The target is CoA pyrophosphatase from Dehalococcoidia bacterium.

Target sequence: MPTQAMPATTVESAIRQALVRHRKRSIDDSSMARAGVLVLVYPKDGMPHMLFNKRSEHVEKHKGEIAFPGGGWESGDATILDTALRETWEEMSIDPADVTVLGELDDIITISDFVVTPYVGAIPGGYDFKPNIEVAEVVEVPLEAILNGRNLRDDTRLVNGRVERRATYAHNGHLIWGATGMMLEGFVRILKTIDDGEDLWKT

Starting minibinder: NSSDEGKYSQWDLMFDLEYLYDQFQYYLETKDDGVYSEEDIEELIEEAESLLENPYVSDKNKEILREMLKVLEEQQ

Structure prediction before any mutation:
């Protein structure tokens, strides 16, 4: 009876090992608000996918930006991981108990003065996402699509007297950029360190 | 200390600032080509003005928004 759409343990194990090797850059600045997001990976159609949401335009004039599930810390959260799990549950109905945390990406600072911690996690394939009113669309992206390099544009600009790079990924008419693009670029760099002696991505 | 649905938050502000700055960059790159209509420019102005009143916007971002308004209003 153990039927799996794909061997989750192989992809999970490879990602976990890559994250163990990664020297996470942490930002500890109590003057800034904290946020947490989940970078979720799961099998779909025989290959690994990752999960984004397209934010609703009803809440404010957000223009439907693509984001990882997550949000800002609230006083009931014991850790920033708890923040990421709570917000993901509220937005997507993904039960925290179904999330296997694999590790963390570097913290980033947003232009609205958040320190954001991205947590990489895995969920079962075939998950029944039930987005709330803050989510206009569930966006599922094959990992291969972000790894192939053809959908990446890399810009450099000055921000607050610093040179910053801006990554933009395109998939099926969606653009992933801004803070989300930066975190995705960090994840892509980690994924590219994985020794693919087996074809994990199933071209 | 609870998040209320529909209320504008500092997390929402991050996305609004990102969006506006991206639109302004594109406006600058394309202004000689007529990509942005007068109505489009007015919407950018209104959004920048609204963000200037937001209590979570830093002084650095307020300065950027004011410079953005100066440029956009010169096109009117």
């Amino acid at each position: 009876m153990p039927t799996q759409a794909m061997p989750a343990t192989t992809v999970e194990s490879a990602i976990r090992q890559a994250l163990v090797r990664h020297r996470k850059r942490s930002i500890d600045d109590s003057s800034m608000a904290r946020a947490g997001v989940l970078v979720l990976v799961y099998p779909k159609d025989g290959m690994p996918h990752m999960l984004f949401n397209k934010r609703s335009e009803h809440v404010e004039k957000h223009k439907g930006e693509i984001a990882f599930p997550g949000g800002g810390w609230e006083s009931g959260d014991a850790t920033i991981l708890d923040t990421a799990l709570r917000e993901t549950w509220e937005e997507m109905s993904i039960d925290p108990a179904d999330v296997t945390v694999l590790g963390e990406l570097d913290d980033i600072i947003t232009i609205s003065d958040f320190v954001v911690t991205p947590y990489v996690g895995a969920i079962p394939g075939g998950y029944d996402f039930k987005p709330n009113i803050e989510v206009a669309e569930v966006v599922e992206v094959p990992l291969e699509a972000i790894l192939n390099g053809r959908n990446l544009r890399d810009d450099t600009r000055l921000v607050n007297g610093r040179v910053e790079r801006r990554a933009t990924y395109a998939h099926n008419g969606h653009l992933i950029w801004g803070a989300t693009g930066m975190m995705l670029e960090g994840f892509v760099r980690i994924l590219k360190t994985i020794d693919d002696g087996e074809d994990l991505w199933k071209t | 200390n609870s998040s209320d649905e529909g209320k504008y938050s500092q997390w929402d502000l991050m996305f609004d600032l990102e969006y506006l700055y991206d639109q302004f960059q594109y406006y600058l790159e394309t202004k000689d080509d007529g990509v942005y209509s007068e109505e489009d420019i007015e919407e950018l102005i209104e959004e920048a003005e609204s963000l200037l009143e937001n209590p979570y916007v830093s002084d650095k971002n307020k300065e950027i928004l004011r410079e953005m308004l100066k440029v956009l209003e010169e096109q009117q």

Nothing here is measured in a laboratory: every structure and every outcome is a computer prediction.

## Candidate 1

Problem: What does Ser3Asn + Phe15Trp + Glu18Asp do to the binder? Ser3 grazes the target. In the first helix, Phe15 rests on target Arg55, Glu65 and Ala67, while Glu18 touches target Ile111, Trp177 and Gly178 and hydrogen-bonds to the Ala179 backbone.

Solution: The candidate is a poorer predicted binder, so the starting design remains the parent sequence. Trp15 keeps the same neighbors, but Asp18 bonds to target Ser112 instead, and the binder shifts. Aspartate may be too short to reach the original backbone partner.

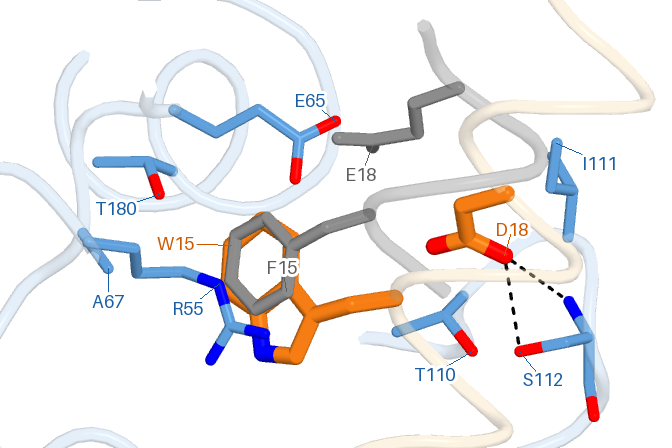
Phe15Trp + Glu18Asp near target Arg55, Glu65 and Ser112, with old side chains gray, new ones orange and target residues blue. Here and below, any dashes link polar atoms that lie close in one sampled model; the text follows the consensus of the predictions, so the two can differ.

## Candidate 2

Problem: Gln25, in the first helix, has no lasting target contact, and Glu47, in the second, only brushes target Lys61. How does Gln25Ala + Glu47Ile fare?

Solution: It is predicted to bind more tightly and becomes the parent sequence. Ala25 sits against target Thr156, Arg157 and Leu158, and binder Tyr21 and Phe24 also reach Leu158. Ile47 remains marginal. A small side chain plausibly lets the helix approach this strand, though neither replacement is tested alone.

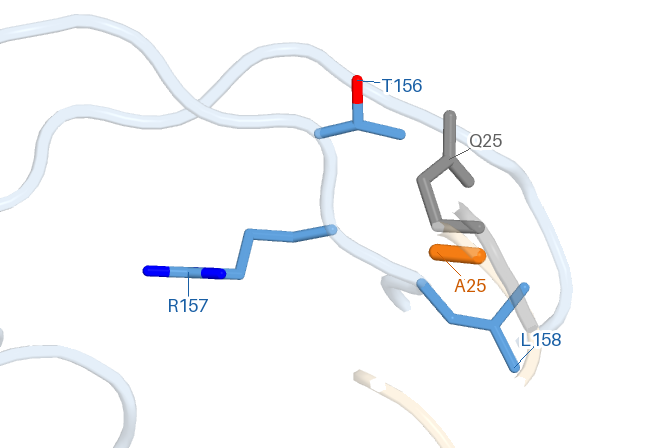
Gln25Ala beside target Thr156, Arg157 and Leu158.

## Candidate 3

Problem: Is Gly6Phe + Tyr19Asn + Glu43Gln favorable? Gly6, in the opening loop, skims target Glu134, while Tyr19 and Glu43 lean on target His62 and Lys61, respectively.

Solution: The combination is computed to be unfavorable and is dropped. Phe6 gains target His58 and Glu134, but Asn19 and Gln43 make only glancing contacts. Losing the tyrosine ring may loosen the hold on the target's His62 loop.

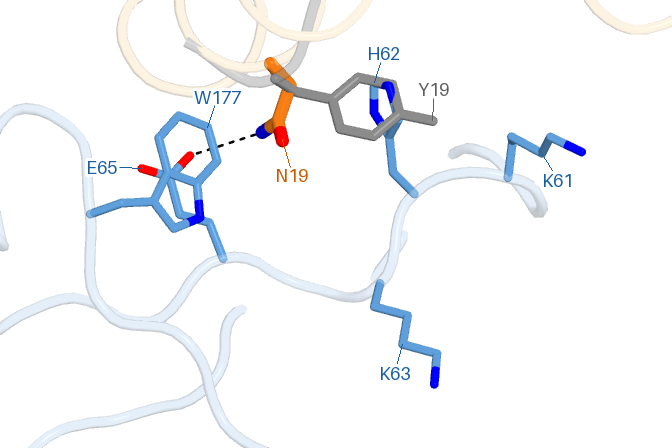
Tyr19Asn near target Lys61, His62, Glu65 and Trp177.

## Candidate 4

Problem: Phe15 lies on target Arg55, Glu65 and Ala67, and Glu18 reaches the target's Ala179 backbone. What follows from Phe15Trp + Glu18Trp?

Solution: The candidate is far less likely to bind, by the model, and is discarded. It cannot be placed reliably, so no new contacts can be read. Two bulky rings a helical turn apart may overcrowd the site, and tryptophan cannot accept hydrogen bonds as glutamate does.

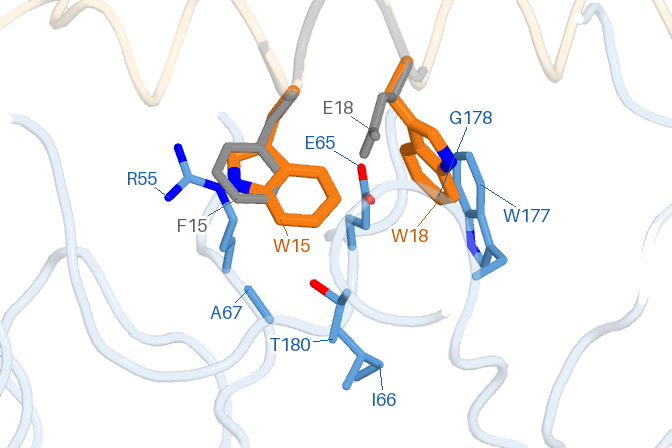
Phe15Trp + Glu18Trp laid onto the parent sequence's pose, near target Arg55, Glu65 and Trp177.

## Candidate 5

Problem: Ser2 has no regular target partner, Glu5 grazes target Asn132 to Glu134, and Leu28 grazes target Val163. Does Ser2Phe + Glu5Val + Leu28Phe change anything?

Solution: Predicted binding is about the same, and the parent sequence stays. Neither phenylalanine finds a lasting contact, and Val5 remains peripheral. Hydrophobic groups presumably add little when they have nothing to bury against.

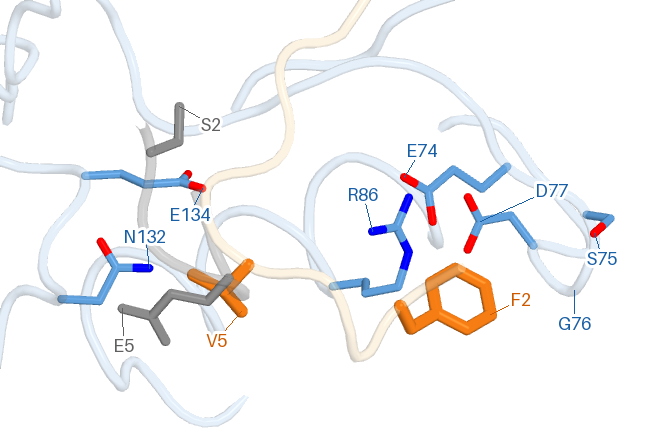
Ser2Phe + Glu5Val near target Glu74, Arg86 and Glu134, with the old binder laid onto the new pose.

## Candidate 6

Problem: What comes of Asn1Ser + Phe24Tyr + Glu42Gln? Of the three old residues, only Phe24 holds a target contact, with Leu158.

Solution: This is a better predicted binder, and all three replacements carry forward. Ser1 hydrogen-bonds to target Glu87, Tyr24 keeps Leu158, and Gln42 stays clear of the interface. Tethering the chain's tip may help, as may removing a negative charge from an acidic binder.

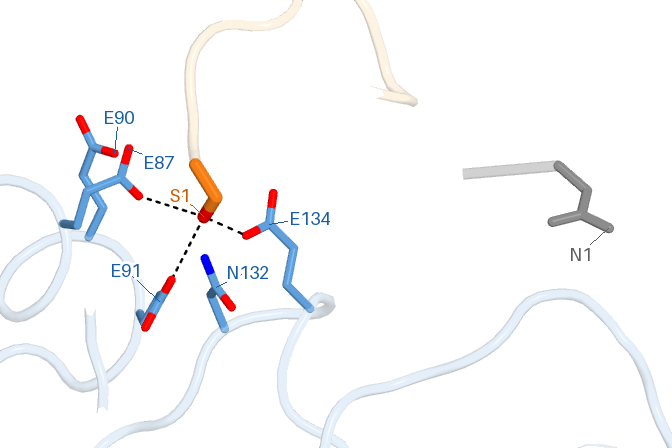
Asn1Ser near target Glu87 and Glu90, with the old binder laid onto the new pose.

## Candidate 7

Problem: Ser2 now bonds through its backbone to target Glu90. Glu18 keeps its bond to target Ala179, but lies near the like-charged Glu65 of the target. How does Ser2Met + Glu18Gly compare?

Solution: Binding is predicted to be much weaker, so the parent sequence stands. Met2 moves to target Glu134, and Gly18 scarcely reaches target Ile111 and Trp177. Glutamate's packing and hydrogen bond probably outweigh any repulsion, and glycine also tends to destabilize helices.

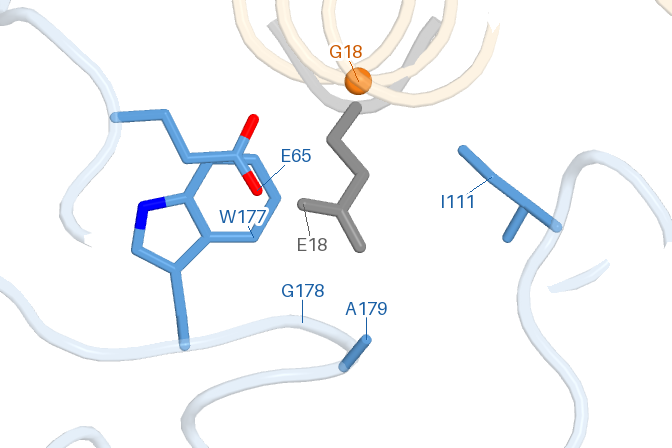
Glu18Gly beside target Glu65, Ile111, Trp177 and Ala179.

## Candidate 8

Problem: Leu17 covers target Ile111 and Ser112, Asp22 forms a salt bridge with target Arg157, and Asn61, in the third helix, bonds to the target's Ile111 backbone. What is the effect of Leu17Tyr + Asp22Glu + Asn61Ser?

Solution: The model makes binding less likely, and the candidate is set aside. Tyr17 retains both neighbors and Glu22 adds a salt bridge to target Arg166, but Ser61 loses the backbone bond and the binder shifts. The extra charge pair apparently cannot make up for the altered fit.

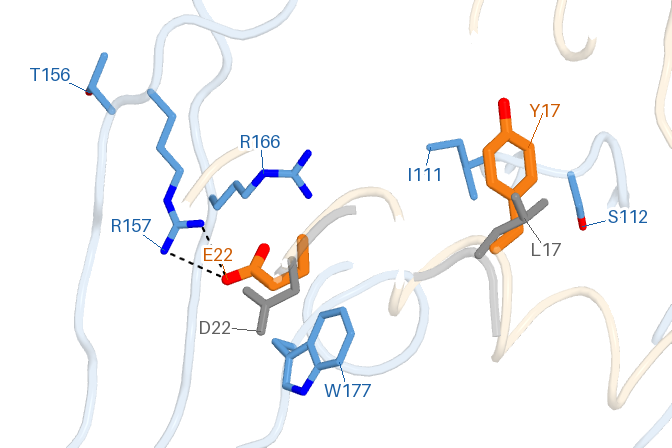
Leu17Tyr + Asp22Glu near target Ile111, Ser112, Arg157 and Arg166.

## Candidate 9

Problem: Where does Gln10Arg + Leu17Phe + Ala25Ser lead? Gln10 touches target Phe114, Leu17 meets target Ile111 and Ser112, and Ala25 sits on target Thr156 to Leu158.

Solution: Predicted binding hardly changes, and the parent sequence is kept. The longer Arg10 adds target Ala33, while Phe17 gives up Ser112 and Ser25 only brushes the strand. Gains and losses may cancel.

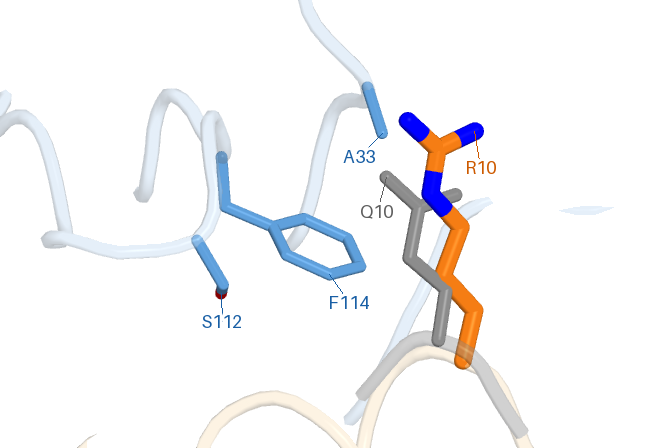
Gln10Arg beside target Ala33, Ser112 and Phe114.

## Candidate 10

Problem: Asp16 skims target His62, Tyr24 rests on target Leu158, and Lys60 hydrogen-bonds to target Asn160. What happens with Asp16Leu + Tyr24Gln + Lys60Leu?

Solution: The change is computed to be strongly unfavorable and is not kept. Leu16 remains marginal, Gln24 and Leu60 lose their partners, and binder Tyr21 also leaves Leu158. The likeliest cause is a weakened grip around the target's Leu158 and Asn160.

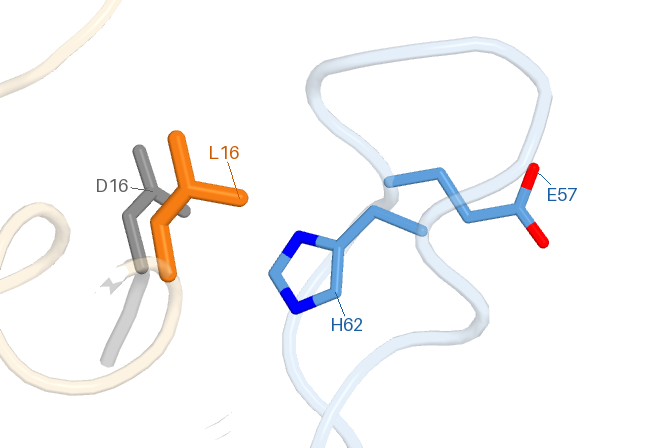
Asp16Leu near target Glu57 and His62.

## Candidate 11

Problem: Ser2 bonds to target Glu90, Gln10 touches target Phe114, and Asp22 pairs with target Arg157 while resting on Trp177. How does Ser2His + Gln10Arg + Asp22Ala turn out?

Solution: Tighter binding is predicted, making this the new parent sequence. The His2 backbone bonds to target Glu74, and Arg10 adds target Ala33. Ala22 gives up the salt bridge but nestles against Arg157 and Trp177. Alanine favors helices and needs no water stripped from a charge, which may suit this spot, though the credit cannot be divided.

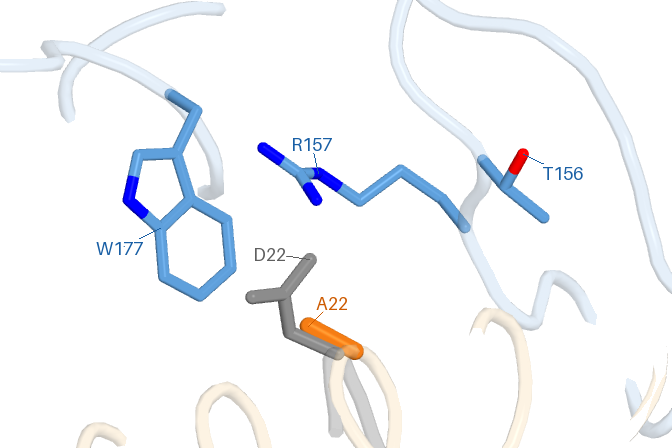
Asp22Ala beside target Thr156, Arg157 and Trp177.

## Candidate 12

Problem: What does Arg10Tyr + Phe15Leu + Ser58Ala do? Arg10 contacts target Ala33 and Phe114, Phe15 contacts target Arg55, Glu65 and Ala67, and Ser58, in a loop, grazes target Asp113.

Solution: The result is a much poorer predicted binder and is dropped. Tyr10 takes over target Ala35 and Gly71 from binder Trp11, which also loses target Val37 and moves toward Arg55 and Ala67. Leu15 no longer reaches Ala67, and Ala58 stays marginal. Displacing the tryptophan from its pocket is the probable cost.

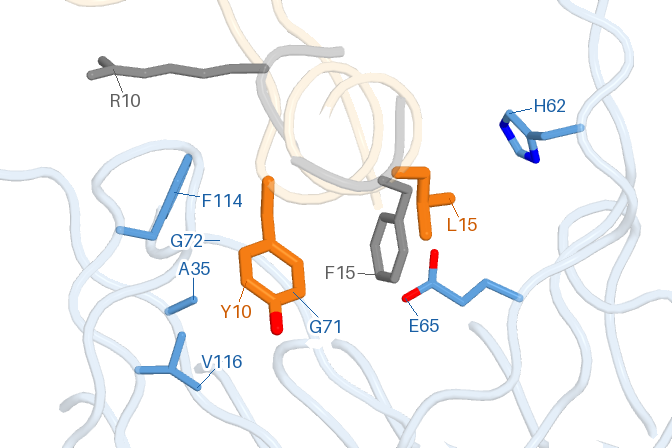
Arg10Tyr + Phe15Leu near target Ala35, Glu65, Gly71 and Phe114, with the old binder laid onto the new pose.

## Candidate 13

Problem: Tyr21 lies on target Ile111 and Leu158, Glu43 on target Lys61, and Lys60 bonds to target Asn160. Does Tyr21Phe + Glu43Asp + Lys60Arg matter?

Solution: The model finds binding about equally likely, so the parent sequence holds. Phe21 keeps both contacts, Asp43 forms a salt bridge with Lys61, and Arg60 only skims Asn160. The ring at position 21 seems to matter more than its hydroxyl.

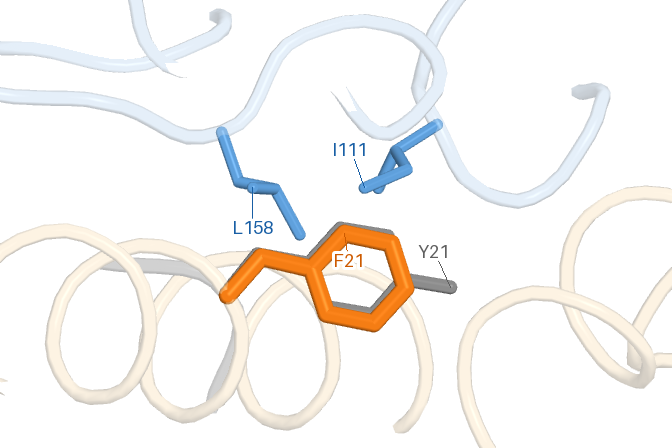
Tyr21Phe against target Ile111 and Leu158.

## Candidate 14

Problem: Ser3 and Asp4 lie near target Glu134, while Glu29 hydrogen-bonds to target Thr156 and pairs with Arg165. What is the effect of Ser3Leu + Asp4Gln + Glu29Gln?

Solution: It is computed to be roughly neutral and is not adopted. Leu3 and Gln4 make no lasting contact, and Gln29 keeps Thr156 without the salt bridge. That bridge may be worth little, or its loss may be offset by removing Asp4's repulsion with Glu134.

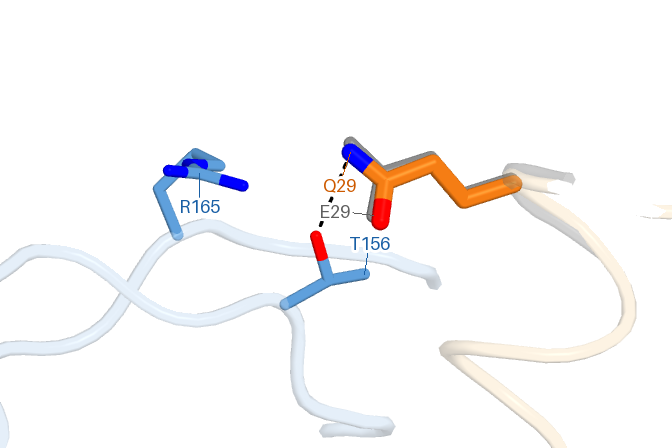
Glu29Gln beside target Thr156 and Arg165.

## Candidate 15

Problem: How does Leu17Ile + Tyr24Trp + Asn61Leu fare? Leu17 touches target Ile111 and Ser112, Tyr24 touches target Leu158, and Asn61 bonds to the target's Ile111 backbone.

Solution: It is predicted to bind far more weakly, leaving the parent sequence in place. Ile17 loses Ser112, Trp24 only brushes Leu158, and Leu61 loses contact. Phe17 also gave up Ser112 in a neutral candidate, so the missing backbone bond and poorer packing at position 24 are likelier explanations.

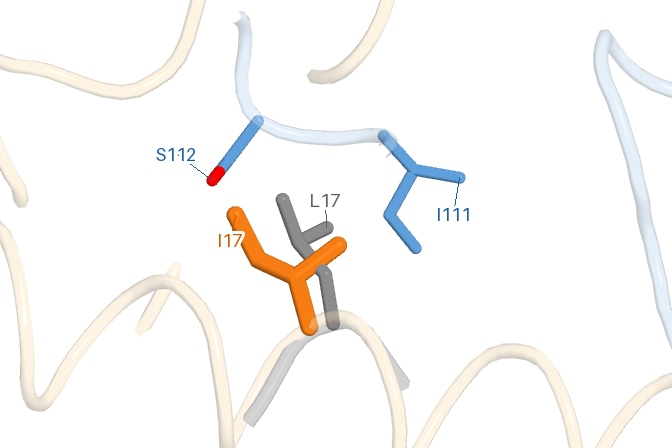
Leu17Ile beside target Ile111 and Ser112.

## Candidate 16

Problem: Leu17 meets target Ile111 and Ser112, and Ile64, in the third helix, meets target Asn160 and Gly161. What follows from Leu17His + Ile64Phe?

Solution: This candidate is less likely to bind, by the model, and is passed over. His17 keeps only Ile111, and Phe64 leaves the loop for target Leu158. Polar histidine may suit Ile111 poorly, and the larger ring may not fit against the loop.

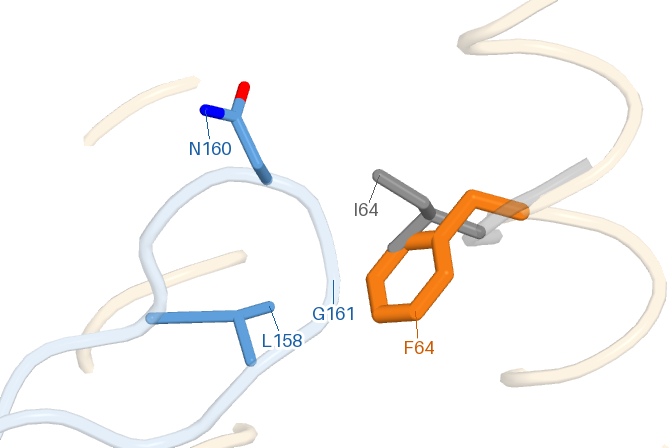
Ile64Phe near target Leu158, Asn160 and Gly161.

## Candidate 17

Problem: Leu13 touches target Ser112, Ala25 touches target Thr156 to Leu158, and Glu43 touches target Lys61. What does Leu13Tyr + Ala25Val + Glu43Ala bring?

Solution: The model computes a strongly unfavorable change, and the parent sequence is retained. All three keep their neighbors, and Tyr13 adds a bond to the Ser112 backbone. However, binder Tyr24, Leu28 and Glu29 lose target Leu158, Val163 and Arg165, respectively. Branched valine may prop this end of the helix away from the target.

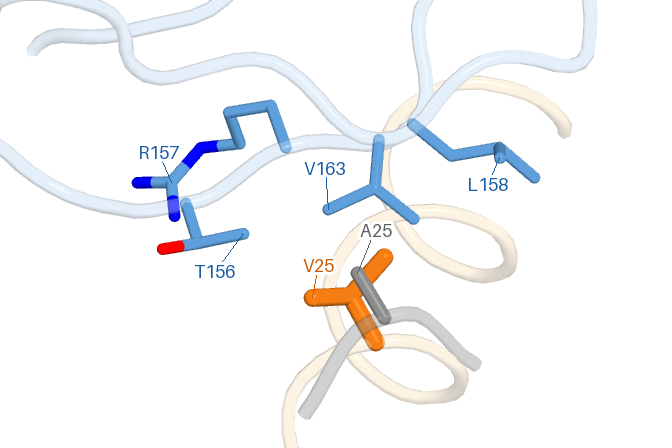
Ala25Val near target Thr156, Arg157, Leu158 and Val163.

## What the predictions favor

The best design is candidate 11, a far better predicted binder than the start, with a confidently modelled interface. It carries Asn1Ser + Ser2His + Gln10Arg + Asp22Ala + Phe24Tyr + Gln25Ala + Glu42Gln + Glu47Ile.

Final sequence: SHSDEGKYSRWDLMFDLEYLYAQYAYYLETKDDGVYSEEDIQELIEIAESLLENPYVSDKNKEILREMLKVLEEQQ

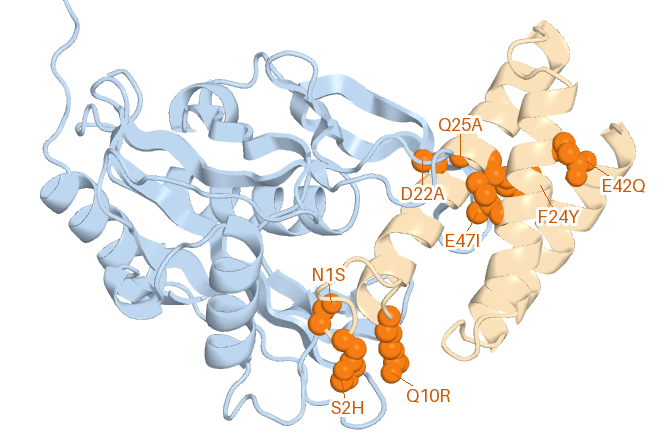
The final complex, with the target pale blue, the binder pale orange and side chains that differ from the start as orange spheres.

The binder's first helix carries most of the interface. The predictions favor Trp11 seated among target Ala35, Val37, Gly71, Phe114 and Val116, with Met14 on target Thr110 and Ser112, Phe15 over target Ala67, and Glu18 reaching the target's Ala179 backbone. Further along, they favor leucine at 17, a ring at 19, phenylalanine-sized rings at 21 and 24 against target Leu158, and alanines at 22 and 25 where the helix approaches the target. From the third helix, Asn61 supplies a bond to the target's Ile111 backbone and Ile64 meets its Asn160 loop.

Because replacements come in groups, these preferences are inferences. They argue against competing with Trp11 for its pocket, resizing residues 15 or 18, placing a branched side chain at 25, or removing the backbone bond made by Asn61. Close fit appears to count for more than added salt bridges.